Student: The target is a cyclophilin TM1367-like domain-containing protein from Lachnospiraceae: MEYITVDTGGKKVYIEKDQIETILTRPEVWPVPEAEDNILGLSVYGNELVVFYREGTVEEAPCGIIIRAGERLLGIGAQSLGEENVDREELEGIIPGVWERKID

The starting design is a 92-residue minibinder: MSERVRRKLREYGKVIELGDQQQANREAILAHASSPEQARLTRKFLRVHRELMKLVDRESEDEVKIMRLLEELNRTARQIIRQRLRVVAASQ

In silico complex, binder last:
């Protein structure tokens, strides 16, 4: 299956294409002091609050992906995006809609 | 207004800006709240933001209240984040 790959500053995650709501350049994200380290901040997409994750060391994301996980939107800040064809068996879920390669 | 308060306003500046943006779209954001708890937290965030900005705009001398509202604003923003992450995790 073909996935969108997200480089998050030294870590690669995989997102199914049908979960992608949109892809953004320089998403507007408002940091929240004392939030957890994996949280880039809060954003607004349309009329919905969206939490943006930071995986790895991305401090200011040049791009981002908003995904639909169930009935909720979620953002992922990224340094770069790509595509990769991967068997689902090789992946394990981190959070709803976000996958990483299994360690073997 | 004291330097201590000005420094705190800068520290929480982005959360204040988020509040400004959400006040402009209050009804739409509340209508799209994902749950009753999210709606409650969002209403609280907007109420605290409005109270804070009233004091800041009139240059109130009540610095203790300004500091308290700033802390509450940020705490409420963190609660919104945690509540939303819990909902996402539960949908796995």
């Amino acid at each position: 299956m073909e996935y969108i790959t997200v480089d998050t500053g030294g870590k690669k995650v995989y997102i199914e294409k049908d979960q992608i709501e949109t892809i953004l350049t320089r998403p507007e994200v408002w940091p929240v002091p004392e939030a957890e380290d994996n949280i880039l901040g809060l954003s607004v997409y349309g009329n919905e609050l969206v939490v943006f994750y930071r995986e790895g060391t991305v401090e200011e994301a040049p791009c981002g992906i908003i995904i639909r996980a169930g009935e909720r939107l979620l953002g992922i800040g990224a340094q770069s995006l790509g595509e990769e064809n991967v068997d689902r068996e090789e992946l394990e879920g981190i959070i709803p809609g976000v996958w990483e390669r299994k360690i073997d | 207004m004291s330097e201590r308060v000005r420094r705190k306003l800068r520290e929480y500046g982005k959360v204040i800006e988020l509040g400004d943006q959400q006040q402009a779209n209050r009804e739409a954001i509340l209508a799209h709240a994902s749950s009753p708890e999210q709606a409650r937290l969002t209403r609280k965030f907007l109420r605290v933001h409005r109270e804070l900005m009233k004091l800041v705009d009139r240059e109130s001398e009540d610095e203790v209240k300004i500091m308290r509202l700033l802390e509450e604003l940020n705490r409420t923003a963190r609660q919104i984040i945690r509540q939303r992450l819990r909902v996402v995790a539960a949908s796995q």

Where do they meet?

Tutor: Binder helices 1 and 3 cover the target's strand residues Leu42, Leu49 and Val51 and its loop from Trp30 to Ala35, reaching out to target Asn47 and Arg72. All structures and outcomes here are computed, with nothing measured at the bench.

Student: The first round is Q22F/I81V. Binder Gln22, on helix 1, touches target Leu49, while Ile81, on helix 3, nestles among target Val32, Ile39, Leu42 and Val51. Is predicted affinity left intact?

Tutor: No, it drops sharply, and the start remains the current lead. No reliable binding arrangement emerges. Valine may underfill the hydrophobic cluster, though phenylalanine could share the blame.

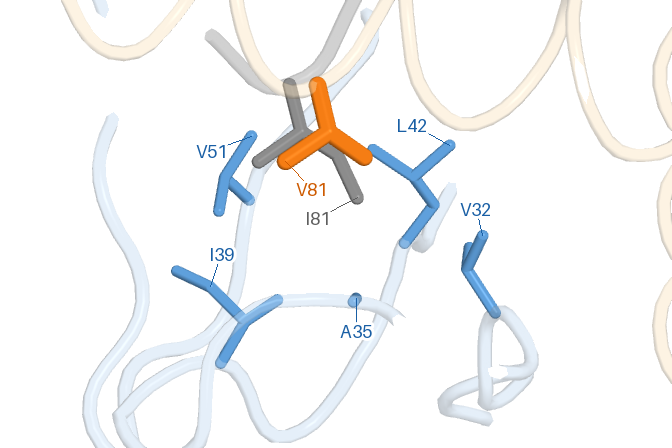
I81V, with the old side chain gray, the new one orange, and target Val32, Ile39, Leu42 and Val51 blue. The close-ups each come from a single predicted structure, whose polar contacts are dashed; some don't hold up in repeat predictions, and the text doesn't count them.

Student: Binder Glu17 and Ile80 only graze target Trp30 and Leu49, respectively. Would E17R/I80M be expected to raise or lower binding?

Tutor: Lower it, most likely. The binder cannot be placed with confidence, and such faint original contacts don't explain why.

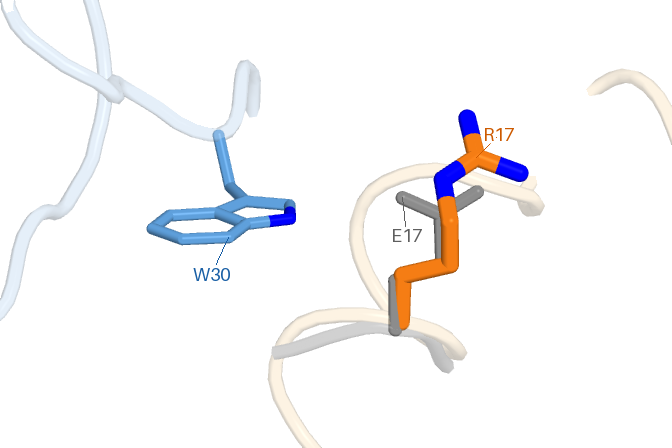
E17R beside target Trp30.

Student: On helix 1, Lys14 rests on target Trp30 and Pro31, and Val15 on target Val32. Good or bad for binding: K14L/V15W?

Tutor: Very bad, by prediction, with no dependable picture of the complex. Tryptophan may be too bulky for valine's place against the loop, but its effect isn't isolated.

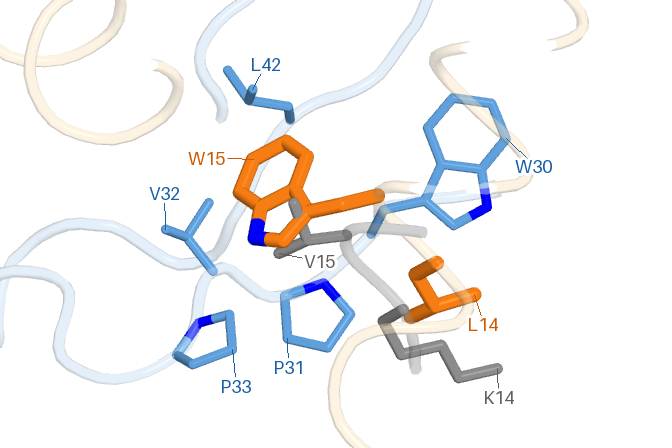
V15W and K14L near target Trp30, Pro31 and Val32.

Student: K14G/N74G replaces that same lysine, along with helix 3's Asn74, which touches target Pro33 and hydrogen-bonds to its backbone. Does affinity stay the same?

Tutor: No, predicted affinity actually increases, making this the current lead. The glycines hardly touch the target, but binder Arg78 now bonds to the Pro33 backbone and binder Arg84 settles against target Leu49. Glycine usually costs helix stability; here, removing side chains may let the helices seat better.

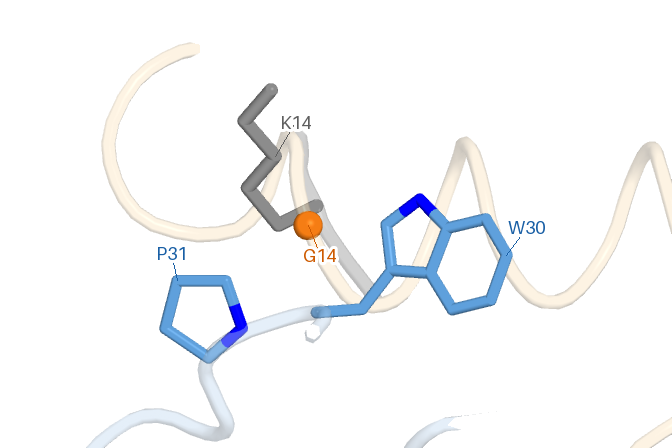
K14G beside target Trp30 and Pro31.

Student: Binder Arg78 also lies against target Glu34 and Ala35, forming a salt bridge with the glutamate, and binder Gln21 skims target Val44. Should Q21A/R78K raise or lower binding?

Tutor: Lower it, the prediction says. Ala21 meets target Trp30, but Lys78 keeps only the salt bridge. Charge alone may not replace arginine's broad, hydrogen-bonding tip.

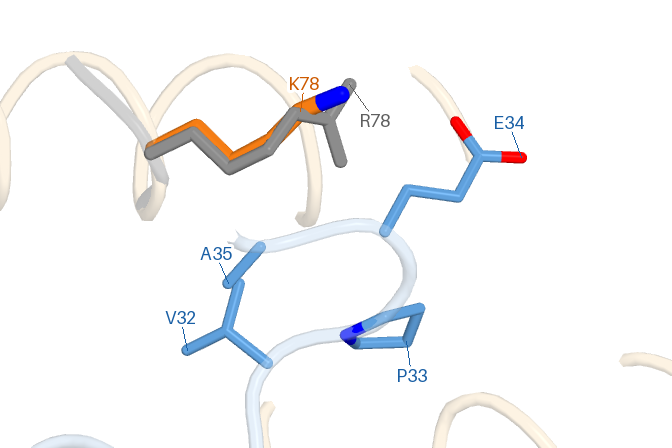
R78K near target Pro33, Glu34 and Ala35.

Student: Binder Leu18 contacts target Trp30 and Leu42. Binder Arg84 pairs with target Glu48, bonds to the Leu49 backbone and leans on Leu49 and Val51. Is L18M/R84L good or bad?

Tutor: Good for predicted binding, and it becomes the current lead. Both positions keep their hydrophobic partners, Leu84 gives up the polar links, and binder Ile29 gains target Val44. Flexible methionine may fit better, or losing a positive charge near target Arg72 may help.

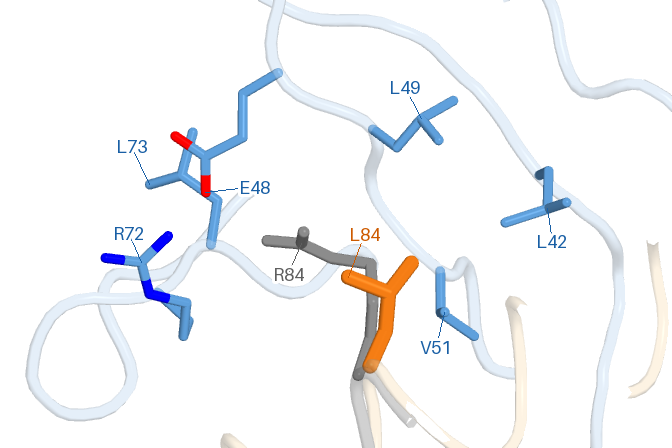
R84L among target Glu48, Leu49, Val51 and Arg72.

Student: Binder Glu17 now rests on target Trp30, near the like-charged Glu28, while Arg78 holds target Pro33 and Glu34. Does E17L/R78T preserve affinity?

Tutor: No, computed affinity falls steeply. Leu17 only brushes Trp30, and Thr78 loses both hydrogen bond and salt bridge, probably because threonine is too short to grip the loop.

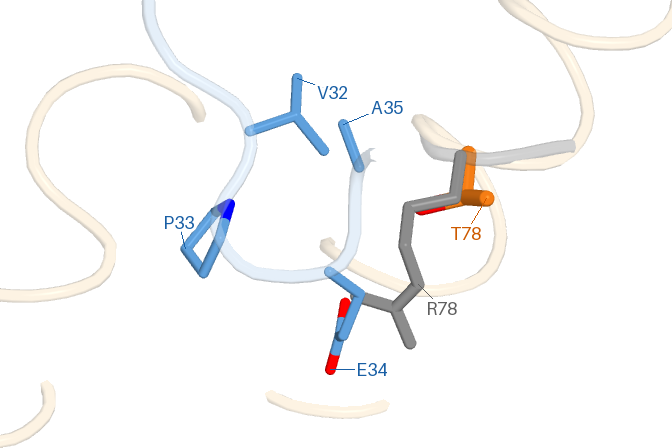
R78T with target Val32, Pro33, Glu34 and Ala35.

Student: Thr42, on helix 2, scarcely reaches target Leu49, and binder Ile81 occupies its hydrophobic cluster. Which way would T42M/I81W move binding?

Tutor: Down, as modelled. Met42 stays peripheral. Trp81 keeps isoleucine's partners and adds target Glu36, and hydrogen bonds appear elsewhere, so the contacts don't explain the loss. Perhaps the large ring strains the fit.

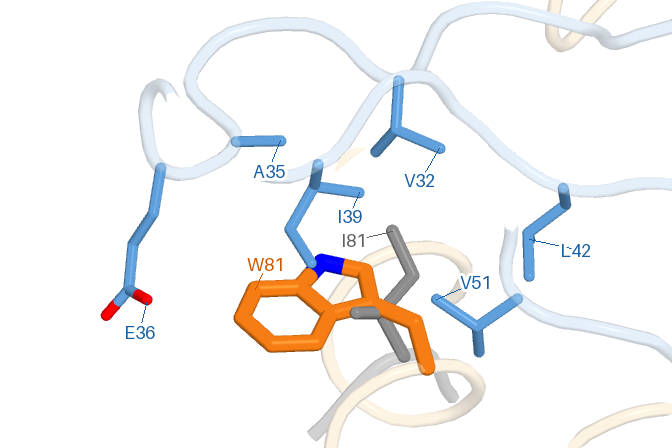
I81W among target Val32, Glu36, Ile39, Leu42 and Val51.

Student: Binder Gly14 lightly touches target Trp30 and Pro31, and Met18 sits against target Trp30 and Leu42. Good or bad: G14L/M18L?

Tutor: Bad, by prediction. Leu14 meets Pro31 and Leu18 keeps methionine's partners, but binder Ile29 loses target Val44. Either leucine might shift how helix 1 lies.

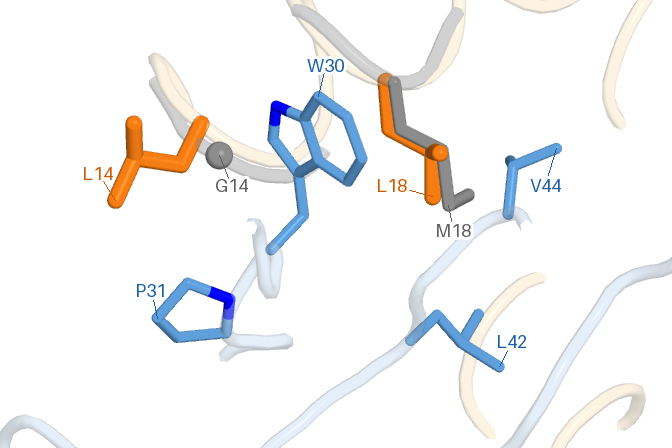
M18L and G14L near target Trp30, Pro31, Leu42 and Val44.

Student: M18A/V88I changes that methionine and helix 3's Val88, which contacts target Arg72 and Pro96. Does affinity hold?

Tutor: No, it is predicted to drop. Ile88 adds target Leu74, while Ala18 keeps Trp30 but loses Leu42. The shortened reach at 18 plausibly outweighs any gain.

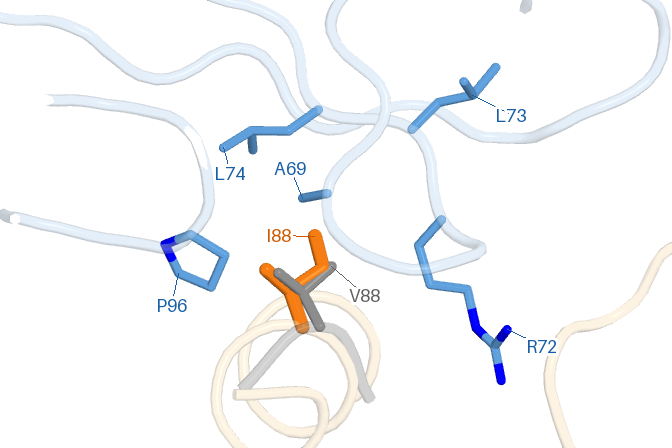
V88I beside target Arg72, Leu74 and Pro96.

Student: Binder Glu17 lies on target Trp30, and Leu85 on target Val51 and Tyr53. Would E17R/L85V be expected to raise or lower binding?

Tutor: Neither; it would likely stay about the same, so the current lead stands. Both new side chains make only glancing contact, and binder Ile81 loses Val51. Relieving repulsion from target Glu28 may compensate, as may binder Glu11 reaching target Pro33.

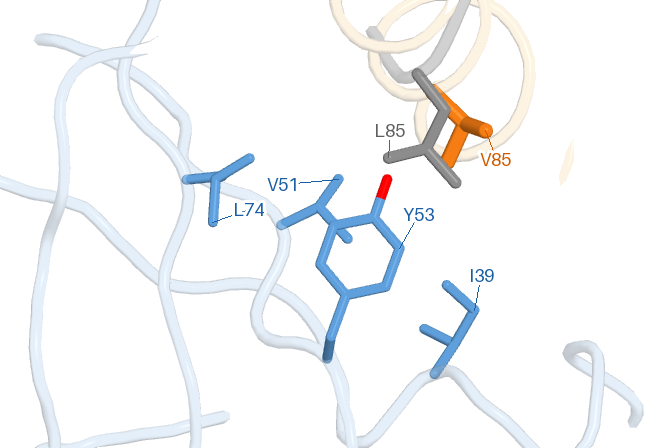
L85V near target Ile39, Val51 and Tyr53.

Student: On helix 1, Gln22 now just skims target Leu49, while Ile29 covers target Val44 and Asn47. Is Q22W/I29Q good or bad?

Tutor: Bad for modelled binding. Trp22 settles on Leu49, but Gln29 makes only weak contacts and binder Val88 loses target Pro96. Glutamine may cover the nonpolar Val44 less well.

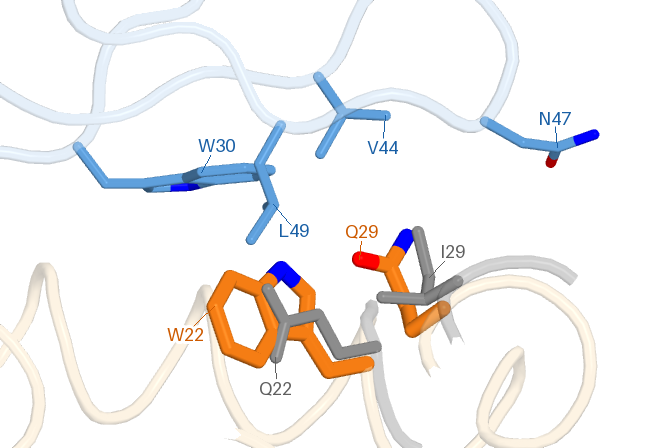
I29Q and Q22W near target Val44, Asn47 and Leu49.

Student: Binder Gly74 grazes target Val32, and Leu85 still meets target Val51 and Tyr53. Does G74W/L85F leave affinity intact?

Tutor: No, predicted affinity plunges. Trp74 bonds to the target's Pro33 backbone and covers Pro33 and Glu34, while binder Arg78 loses its hold on both. Phe85 trades Val51 for target Ile39. Tryptophan displacing the arginine seems the likeliest cause.

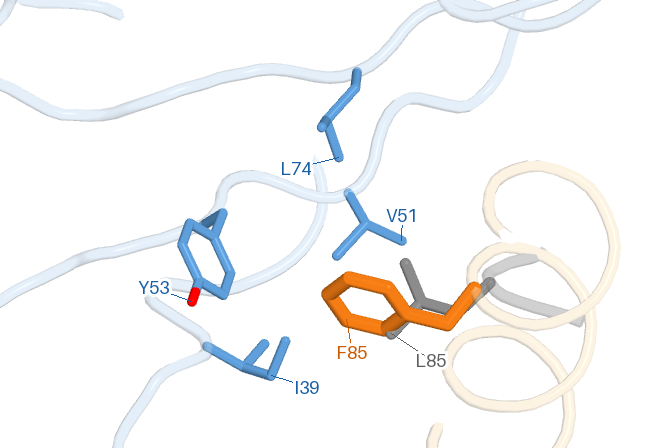
L85F beside target Ile39, Val51 and Tyr53.

Student: Binder Met18 spans target Trp30 and Leu42, and Leu84 spans target Leu49 and Val51. Relative to the current lead, would M18G/L84Y raise or lower binding?

Tutor: Lower it greatly, by prediction, leaving the binder's placement uncertain. Glycine presumably empties a hydrophobic space, and tyrosine may crowd the target's strand.

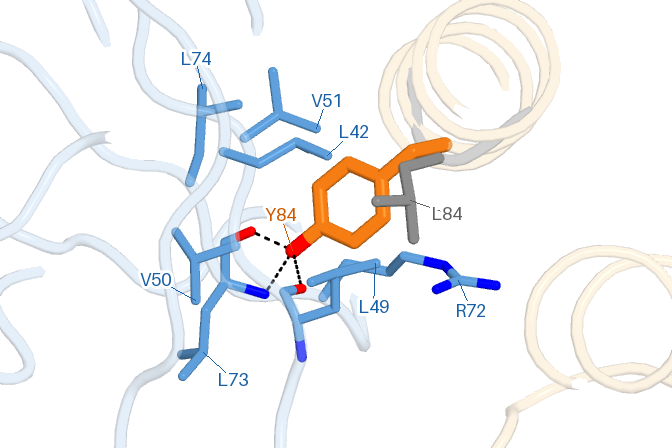
L84Y among target Leu42, Leu49, Val51 and Arg72.

Student: L84Q/V87D replaces that same leucine and nearby Val87, which leans on target Arg72. Good or bad?

Tutor: Good, as computed, and this becomes the current lead. Gln84 keeps leucine's partners and hydrogen-bonds to the Leu49 backbone, apparently offering arginine's bond without its charge. Asp87 hardly touches Arg72, though their opposite charges may help. Binder Asn25 also gains a bond to target Asn47, and binder Ser91 one to the target's Glu71 backbone.

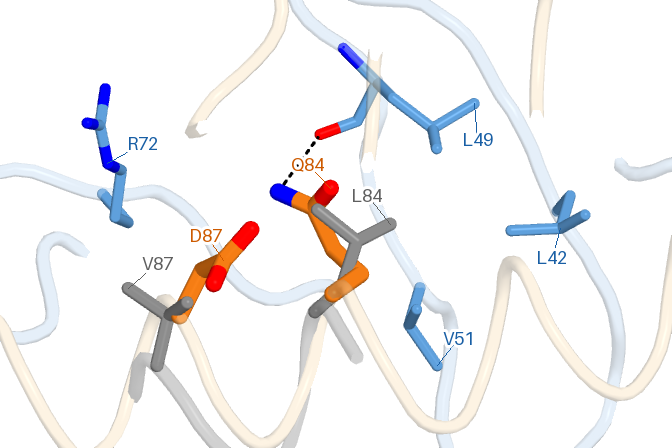
L84Q and V87D with target Leu49, Val51 and Arg72.

Student: Binder Glu17 remains on target Trp30 near Glu28, and Ile29 on target Val44 and Asn47. Does E17A/I29H preserve affinity?

Tutor: Yes, predicted affinity is essentially intact, though the pair isn't carried forward. Ala17 only brushes Trp30, His29 keeps Val44, and binder Asn25 loses its bond. Less charge repulsion may again offset lost contacts.

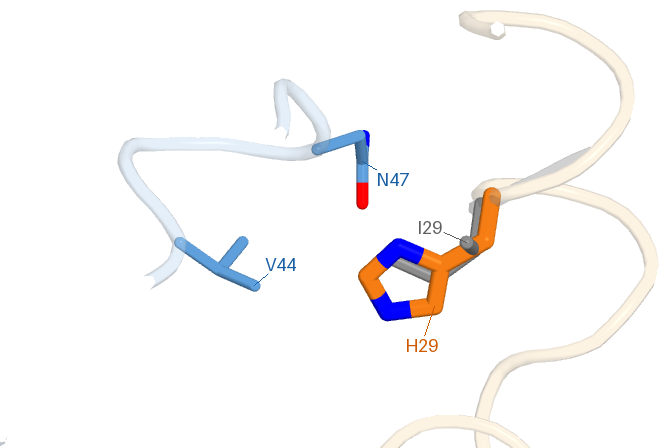
I29H beside target Val44 and Asn47.

Student: Binder Arg4 has no lasting target contact, whereas Met18 touches target Trp30 and Leu42. Should R4E/M18A raise or lower expected binding?

Tutor: Lower it, most likely. Glu4 finds no partner either, Ala18 again misses Leu42, and binder Asn25 and Gln92 lose contacts. That points toward the missing methionine.

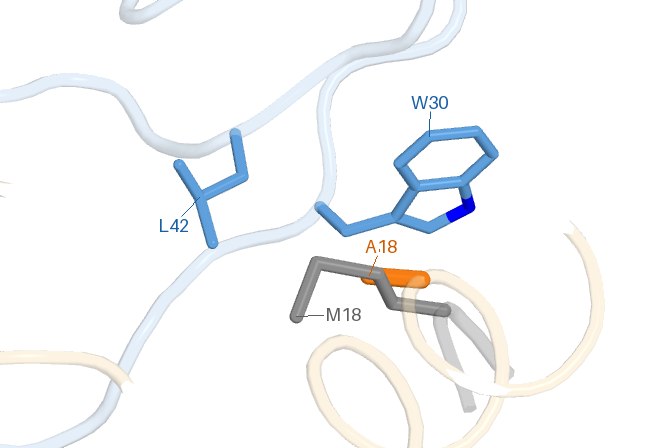
M18A beside target Trp30 and Leu42.

Student: M18V/S91Q changes that methionine plus Ser91, at the end of helix 3, which touches target Glu71 and bonds to the Ala69 and Glu71 backbones. Good or bad?

Tutor: Bad, by prediction. Gln91 keeps both bonds and shifts onto target Arg72, but Val18 misses Leu42, and other helix 1 contacts with target Trp30 and Val44 disappear. Valine is probably too short as well.

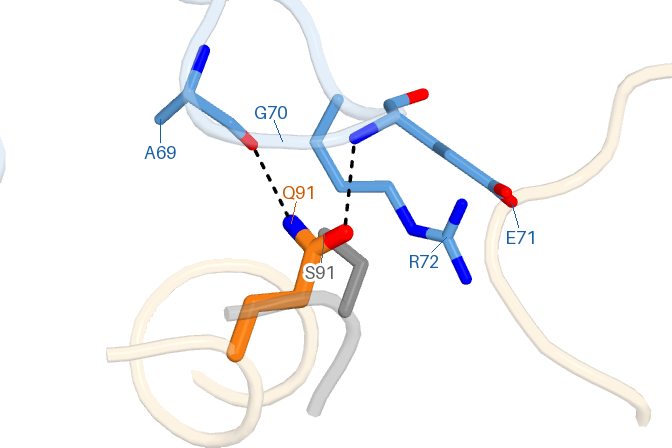
S91Q near target Ala69, Glu71 and Arg72.

Student: V15T/S91W replaces that backbone-bonding serine and binder Val15, which rests on target Val32. Is affinity left intact?

Tutor: No, modelled affinity drops sharply. Thr15 trades Val32 for a bond to the target's Pro31 backbone. Trp91 lies on target Glu71 and Arg72 without serine's bonds, and binder Val88 and Gln92 lose contacts. Polarity at 15 or bulk at 91 could each be responsible.

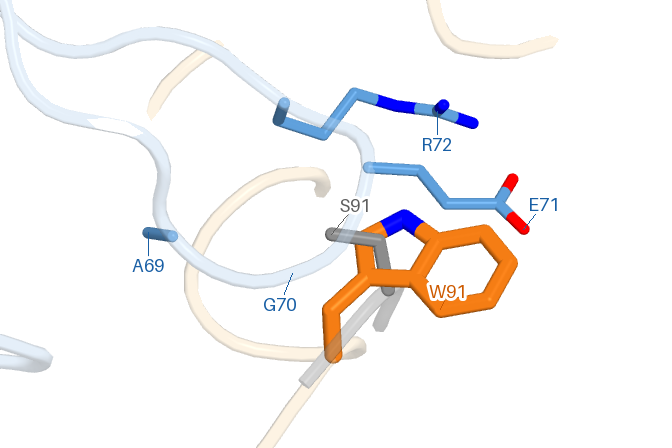
S91W near target Ala69, Glu71 and Arg72.

Student: Which design comes out best overall?

Tutor: The one carrying K14G/L18M/N74G/R84Q/V87D, with a confidently modelled interface and far better predicted binding than the start: MSERVRRKLREYGGVIEMGDQQQANREAILAHASSPEQARLTRKFLRVHRELMKLVDRESEDEVKIMRLLEELGRTARQIIRQQLRDVAASQ

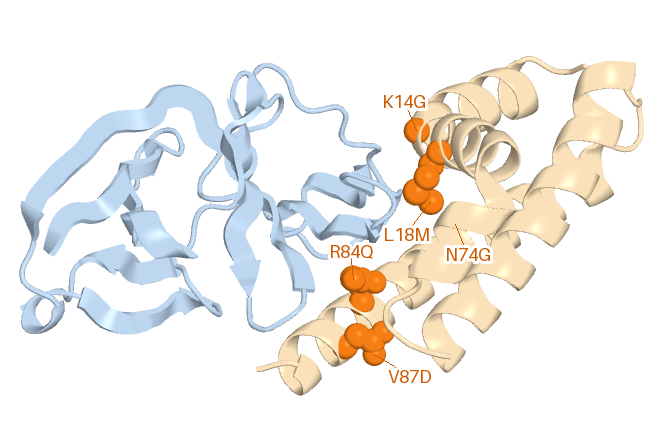
The final complex, with the target pale blue, the binder pale orange and side chains that differ from the start as orange spheres.

Student: So what does this target want from a binder?

Tutor: The predictions favor a closely fitted hydrophobic center: binder Ile81 among target Val32, Ile39, Leu42 and Val51, binder Val15 against Val32, and binder Met18 long enough to span target Trp30 and Leu42.

Around that center, they favor hydrogen bonds to the target's backbone, from Arg78 to Pro33, Gln84 to Leu49, and Ser91 to Ala69 and Glu71, with Arg78 also pairing with target Glu34. Glycines at binder positions 14 and 74 seem to leave useful room, and Asp87 is accepted near target Arg72. Binder positions 17, 29 and 85 tolerate some replacements.

They argue against large aromatics at binder positions 15, 74, 81, 84 and 91, and against shortening 18, 78 or 81. Because the replacements come in pairs, each single-position preference remains an inference.